Biochemist: The target is a cupin domain-containing protein from Pseudomonadota: MSPKPLMNLDEVVFDDVEENGFYTSSRGQISDHIGARQLGYNLTVLPPGKAQCPFHNHHGEEEMFLILEGEGELRFGEQRYPLRRHDVIACPTGGPEVAHQIINTGTTTMRYLSLSTLMELEACEYPDSQKVLISSSIGGQRRLRKIFRAETDVDYYDREDLGKARE

Our starting design is an 80-residue minibinder: VSNADSRERSKQVKSAKKIAKKRGGSITQKQASKLVRKILRAFRSKGKSDEEANEAIRDAVEEFVDDGVSVDDIIDEYKQ

This is the structural model for those sequences.
């Protein structure tokens, strides 16, 4: 049976709450409840002075944000833009030049719709902290999740002992 | 929270509520979210897979419902 293809935002259940200092937010998934297949979207709520995530860029997922309530600031690449209700933001895939972060710099609650394409394989960069996140899913099941320092690298053949291949 | 991590935590919260209901109890959204978040973080810090963590979350929900152990006490069991 197909799910009902709509949800009122007042019905959103905030099933992902984060309390990590500056990174404090509530997110309620919408898309997977109403039958979306290639687009993921949620309602995100930020208290004053908070952000949902660090400054980052995606190699796979293109993102869109729609500011529903409140005021804030968008970091995008090396620029900063004031945000207000009904601003729409494009965050295409790319490197640090398209890295972004929404910050509630106001004194009231900020609410925004967060939308992205869905990718089974993703690489995210975090330029402020020099980290990379790799995420992979197969058949809707998560198989790989690693975060590592961007300068970390090893030789392709490091620890590739030919003995194991011959066992 | 990354998009991928947020989706995984949301999936596990939904599963936790379903498990609790099947066992004749309930778990609030806030309780499930905390349990899921803290157990996933604990397993990742030890280099363990999300699959292993998800199995532990299932066990934790059963303990919460069946034995009446608080969320905080259950989380403490996984901190070691």
């Amino acid at each position: 049976m197909s799910p009902k293809p709509l949800m009122n935002l007042d019905e959103v259940v905030f099933d992902d709450v984060e309390e990590n200092g500056f990174y404090t937010s509530s997110r309620g998934q919408i898309s997977d409840h109403i039958g979306a297949r290639q687009l993921g979207y949620n309602l995100t709520v930020l208290p004053p002075g908070k952000a949902q995530c660090p400054f980052h860029n995606h190699h796979g997922e293109e993102e869109m944000f729609l500011i529903l309530e409140g005021e804030g600031e968008l970091r995008f690449g090396e620029q900063r833009y004031p945000l207000r209700r009904h601003d729409v933001i494009a965050c295409p895939t790319g490197g640090p030049e398209v890295a972004h972060q929404i910050i509630n710099t106001g004194t009231t609650t900020m609410r925004y719709l967060s939308l992205s394409t869905l990718m089974e394989l993703e690489a995210c960069e975090y330029p402020d902290s020099q980290k990379v996140l790799i995420s992979s899913s197969i058949g809707g099941q998560r198989r790989l999740r690693k975060i590592f320092r961007a300068e970390t690298d090893v030789d392709y053949y490091d620890r590739e002992d030919l003995g194991k291949a011959r066992e | 929270v990354s998009n991928a991590d947020s989706r995984e935590r949301s999936k596990q919260v939904k599963s936790a509520k379903k498990i609790a209901k099947k066992r004749g109890g309930s778990i609030t959204q806030k309780q499930a979210s905390k349990l899921v978040r803290k157990i996933l973080r604990a397993f990742r810090s030890k280099g363990k897979s999300d699959e292993e963590a998800n199995e532990a979350i299932r066990d934790a929900v059963e303990e919460f419902v069946d034995d009446g152990v608080s969320v905080d006490d259950i989380i403490d069991e996984y901190k070691q």

Where does it sit?

Structural biologist: Mostly on the target's strands. The site has an acidic stretch at D15, D16 and E18, further acids at E61 and E63, and a basic pair, R142 and R145. The binder's first two helices supply most contacts. All structures and binding outcomes here are computed, not measured.

Biochemist: Binder D5 forms salt bridges with target R142 and R145, and binder S10 hydrogen-bonds to target D15. Does D5E+S10Q compromise predicted recognition?

Structural biologist: Yes, severely. No reliable complex emerges, so I can't tell which swap is responsible. The starting design remains the parent.

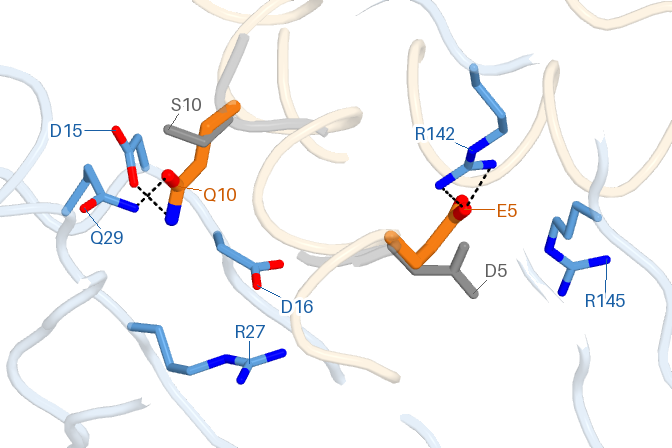
S10Q and D5E near target D15, D16, R142 and R145, with old side chains gray, new ones orange and target residues blue. These views use one predicted model apiece and draw its polar contacts as dashes; the description keeps to bonds found in a majority of the models.

Biochemist: Binder S2 grazes target R27, Y126 and L133, while S33 brushes target D15 through V17. Does S2W+S33V push predicted affinity up or down?

Structural biologist: Neither, it seems, so the parent stays. W2 rests against target L133, S135 and R142, and V33 against D15 and V17. However, binder N3 and R7 lose target E61, which may offset the added packing.

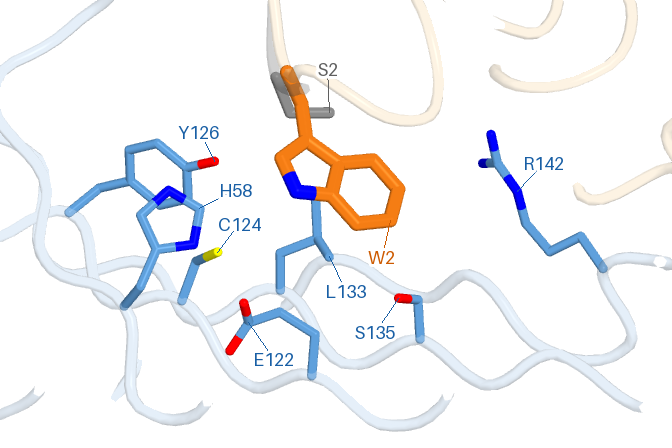
S2W with target Y126, L133, S135 and R142.

Biochemist: Binder R44 lies against target R145 and near R142, all positively charged. Is the R44E mutant expected to hold on more tightly?

Structural biologist: Seemingly not; its grip stays similar, and the swap isn't kept. E44 bridges to both arginines, but binder V1 loses its packing on target E18 and a backbone bond to Q52, perhaps cancelling the gain.

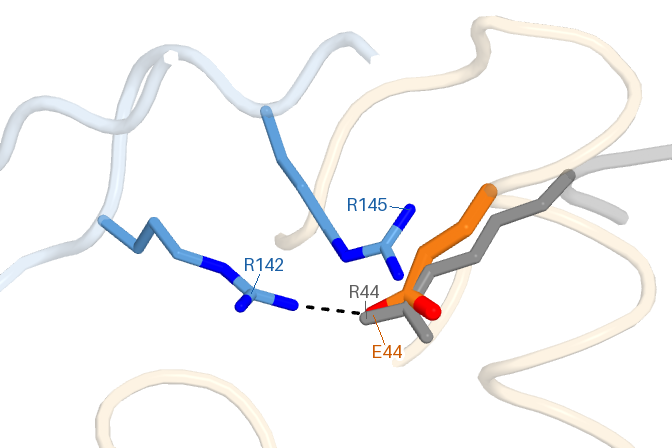
R44E beside target R142 and R145.

Biochemist: Back to binder D5 and its two arginine partners. Does D5E alone compromise modelled recognition?

Structural biologist: Yes, it suffers, and we keep D5. Glutamate retains both salt bridges, but binder V1 and N3 lose contacts. The extra methylene probably displaces the binder's N-terminal end, so length seems to matter as well as charge.

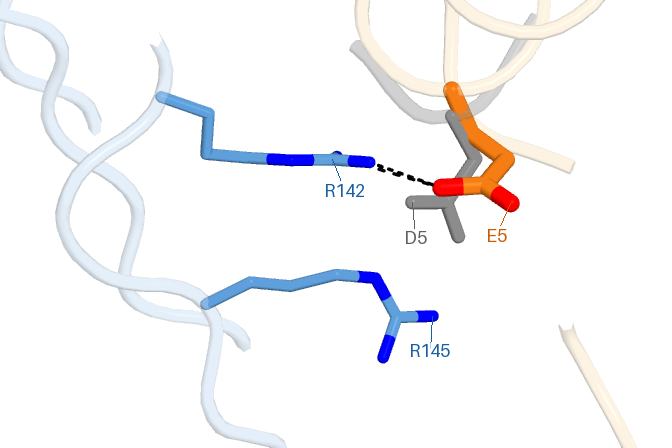
D5E beside target R142 and R145.

Biochemist: Binder S10 bonds to target D15, and S33 only skims that strand. Which way does S10Q+S33N move predicted affinity?

Structural biologist: Up, making this the new parent. Q10 hydrogen-bonds to target D15, Q29 and N42 and packs against D15 and D16. N33 lies against target D16 and V17, bonding to the V17 backbone. Both amides plausibly reach partners that serine can't, though I can't divide the credit.

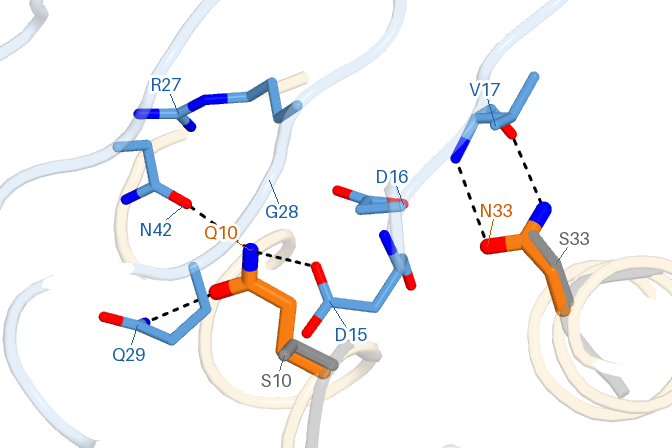
S10Q and S33N with target D15, D16, V17, Q29 and N42.

Biochemist: Binder N33 now has that backbone bond, and R37 leans on target E18. Does N33I+R37K hold tighter in the prediction?

Structural biologist: Seemingly not; the grip is much the same, and the parent stands. I33 packs against target D15, while K37 bonds to the V17 backbone and pairs with E18. Lysine may make up for the bond isoleucine cannot form.

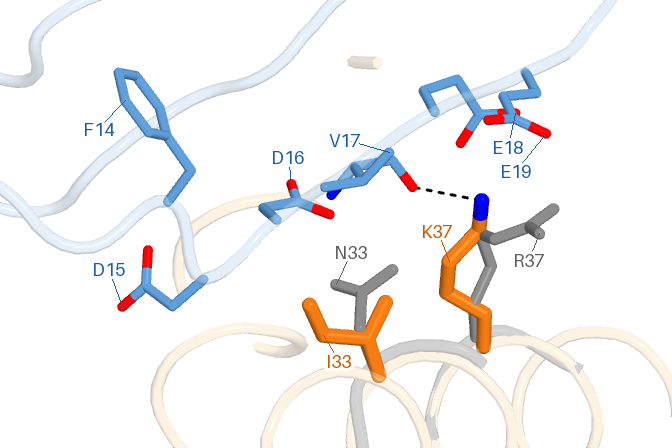
N33I and R37K along target F14 to E19.

Biochemist: Binder D5 pairs with both target arginines, and D50, in the third helix, packs and pairs with R142. Is D5W+D50Q predicted to compromise recognition?

Structural biologist: Yes, badly; it yields no convincing bound arrangement and is dropped. Removing two acids from the basic patch while adding a bulky ring is a likely cause, though the swaps can't be separated.

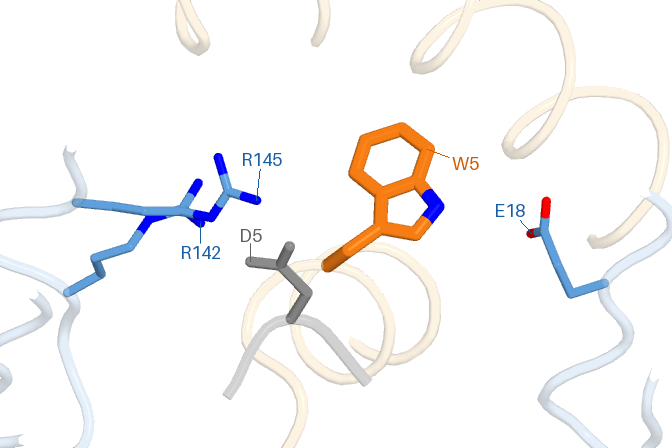
D5W with target E18, R142 and R145.

Biochemist: Binder N33 sits against target D16 and V17. I'd welcome your opinion on whether N33H raises or lowers computed affinity.

Structural biologist: It lowers it, so N33 stays. Histidine hardly meets the strand, the backbone bond disappears, and binder Q10 loses target D15. The ring probably fits poorly where the smaller amide fits well.

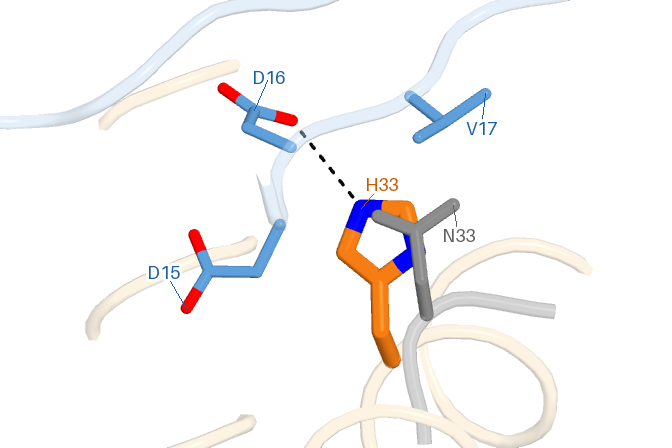
N33H beside target D15, D16 and V17.

Biochemist: Binder N3 hydrogen-bonds to target E61 and E63, while A4 just brushes S135 and R142. Should we expect N3Q+A4L to hold more tightly?

Structural biologist: Seemingly not; the predicted grip loosens drastically, with no trustworthy complex. Both side chains grow, perhaps crowding the start of the first helix. The parent is unchanged.

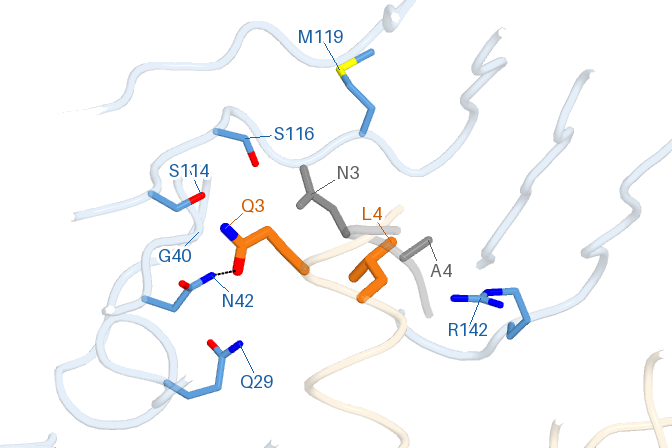
N3Q and A4L with target Q29, N42, S116 and R142.

Biochemist: Binder D5 holds the arginine pair, and Q10 bonds to target D15, Q29 and N42. Does D5H+Q10E compromise recognition in the model?

Structural biologist: Yes, heavily, and it is set aside. With no dependable structure, I can only infer why: it removes an acid from the basic patch and puts another beside target D15 and D16, inviting repulsion.

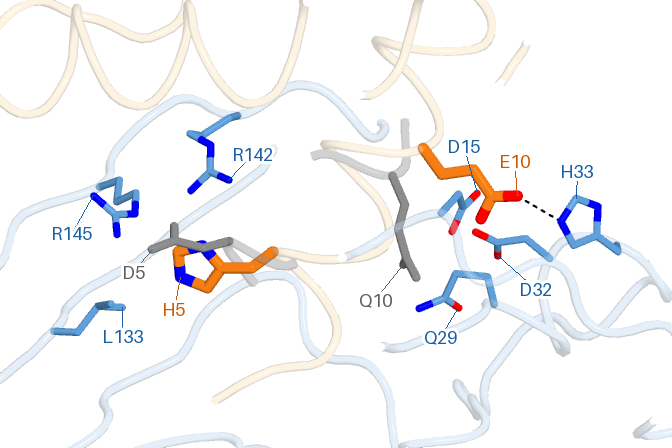
Q10E and D5H with target D15, Q29, R142 and R145.

Biochemist: In this parent, binder R44 still faces target R142 and R145. Does R44E push predicted affinity up or down here?

Structural biologist: Up, and it joins the parent. E44 packs and pairs with target R145, presumably replacing repulsion with attraction. The contacts don't explain why it helps now when it was neutral before.

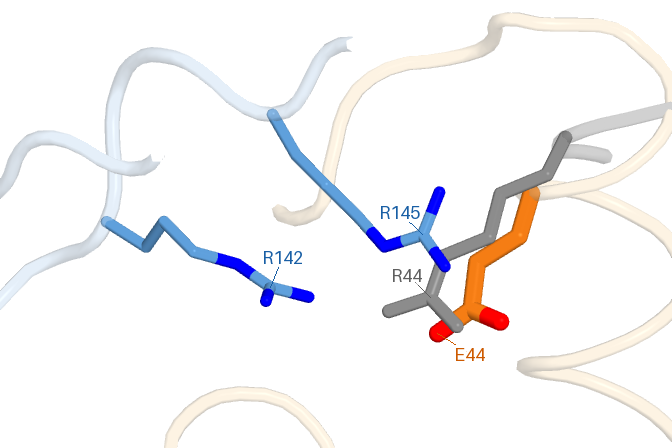
R44E next to target R142 and R145.

Biochemist: Binder K22 and K38 make no persistent contact with the target. Does K22E+K38E tighten the modelled hold?

Structural biologist: Seemingly yes, and both swaps carry forward. Neither glutamate makes lasting contact either, though binder V1 regains packing on target E18 and K11 bonds to the G140 backbone. Reducing the binder's positive charge might help indirectly, but the cause is unclear.

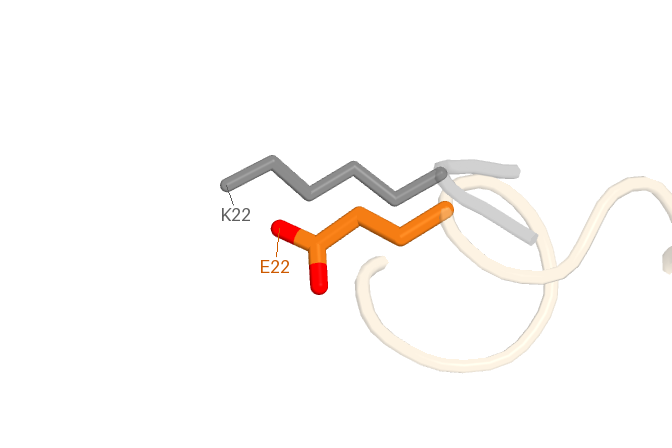
K22E, with no target residue close enough to be drawn.

Biochemist: Binder Q10 has its network around target D15, and K11 has that G140 bond. Does Q10F+K11Q compromise predicted recognition?

Structural biologist: Yes, severely; no credible complex forms, so the parent stays. Phenylalanine cannot make glutamine's side-chain hydrogen bonds, a plausible cause, although losing K11 may contribute.

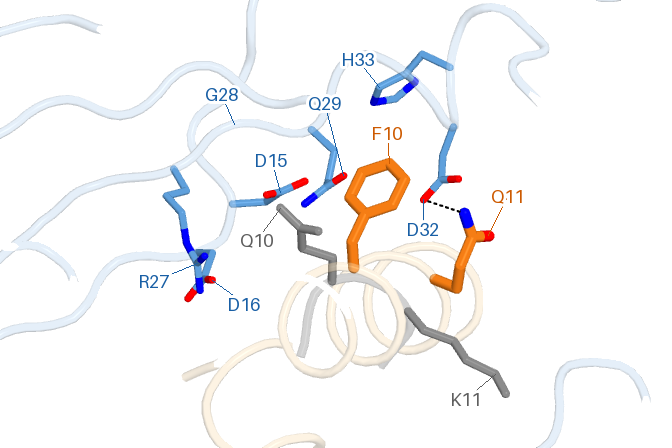
Q10F and K11Q with target D15, D16, R27 and Q29.

Biochemist: Binder K11 reaches target G140, and E44 now pairs with both R142 and R145. Which way does K11D+E44K send expected affinity?

Structural biologist: Far down, without a reliable bound structure, so neither swap stays. K44 restores positive charge beside the arginines, but earlier parents tolerated R44, so the short, acidic D11 may well share the blame.

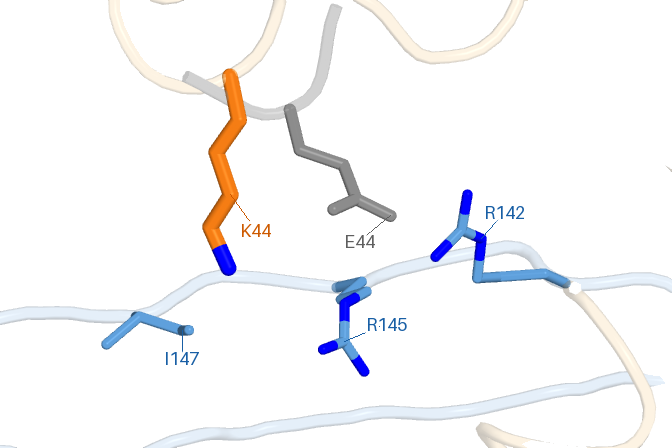
E44K near target R142, R145 and I147.

Biochemist: Binder Q29 rests on target V13, and D50 pairs with target R142. Is Q29N+D50T predicted to hold more tightly?

Structural biologist: Seemingly not; its grip loosens greatly, and we keep the parent. N29 scarcely reaches V13, T50 still packs against R142 but has no salt bridge, and binder Q10 loses its bonds to target D15 and Q29. Lost reach and lost charge could both matter.

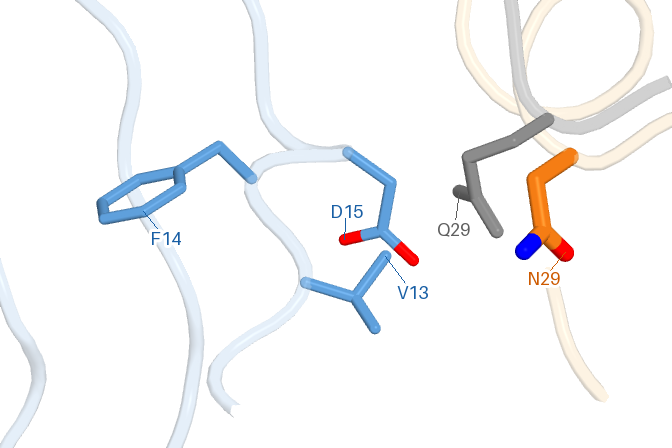
Q29N beside target V13, F14 and D15.

Biochemist: Which design comes out best overall?

Structural biologist: The one carrying S10Q+K22E+S33N+K38E+R44E, which has a confidently modelled interface and is predicted to bind far better than the start: VSNADSRERQKQVKSAKKIAKERGGSITQKQANKLVREILRAFESKGKSDEEANEAIRDAVEEFVDDGVSVDDIIDEYKQ

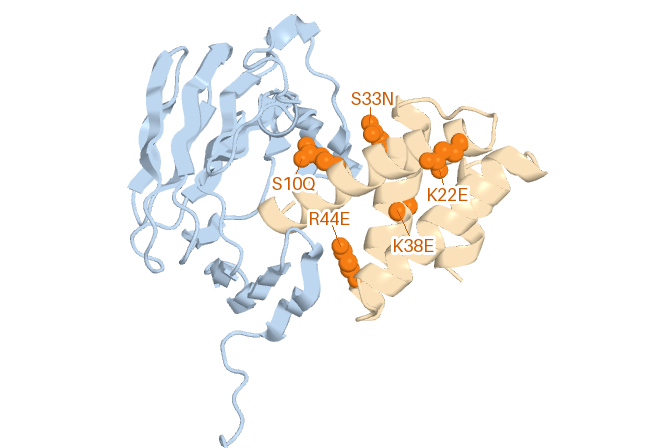
The final complex, with the target pale blue, the binder pale orange and side chains that differ from the start as orange spheres.

Biochemist: So what does this target want from a binder?

Structural biologist: The predictions favor matching each patch separately. Facing target R142 and R145, they favor acids at binder positions 5, 44 and 50, specifically the short aspartate at 5. Along the target's acidic strand, they favor neutral amides, Q10 and N33, with binder R9, R37 and R41 around target E18. Binder N3 and R7 engage target E61, K11 reaches the G140 backbone, and Q29 covers V13. Away from the interface, glutamates at 22 and 38 are favored together.

They disfavor glutamate at binder position 5 and histidine at 33. On weaker evidence, from paired swaps, they also argue against enlarging 3 and 4, putting an acid or aromatic ring at 10, replacing K11, shortening Q29, or removing acids that face the arginine pair.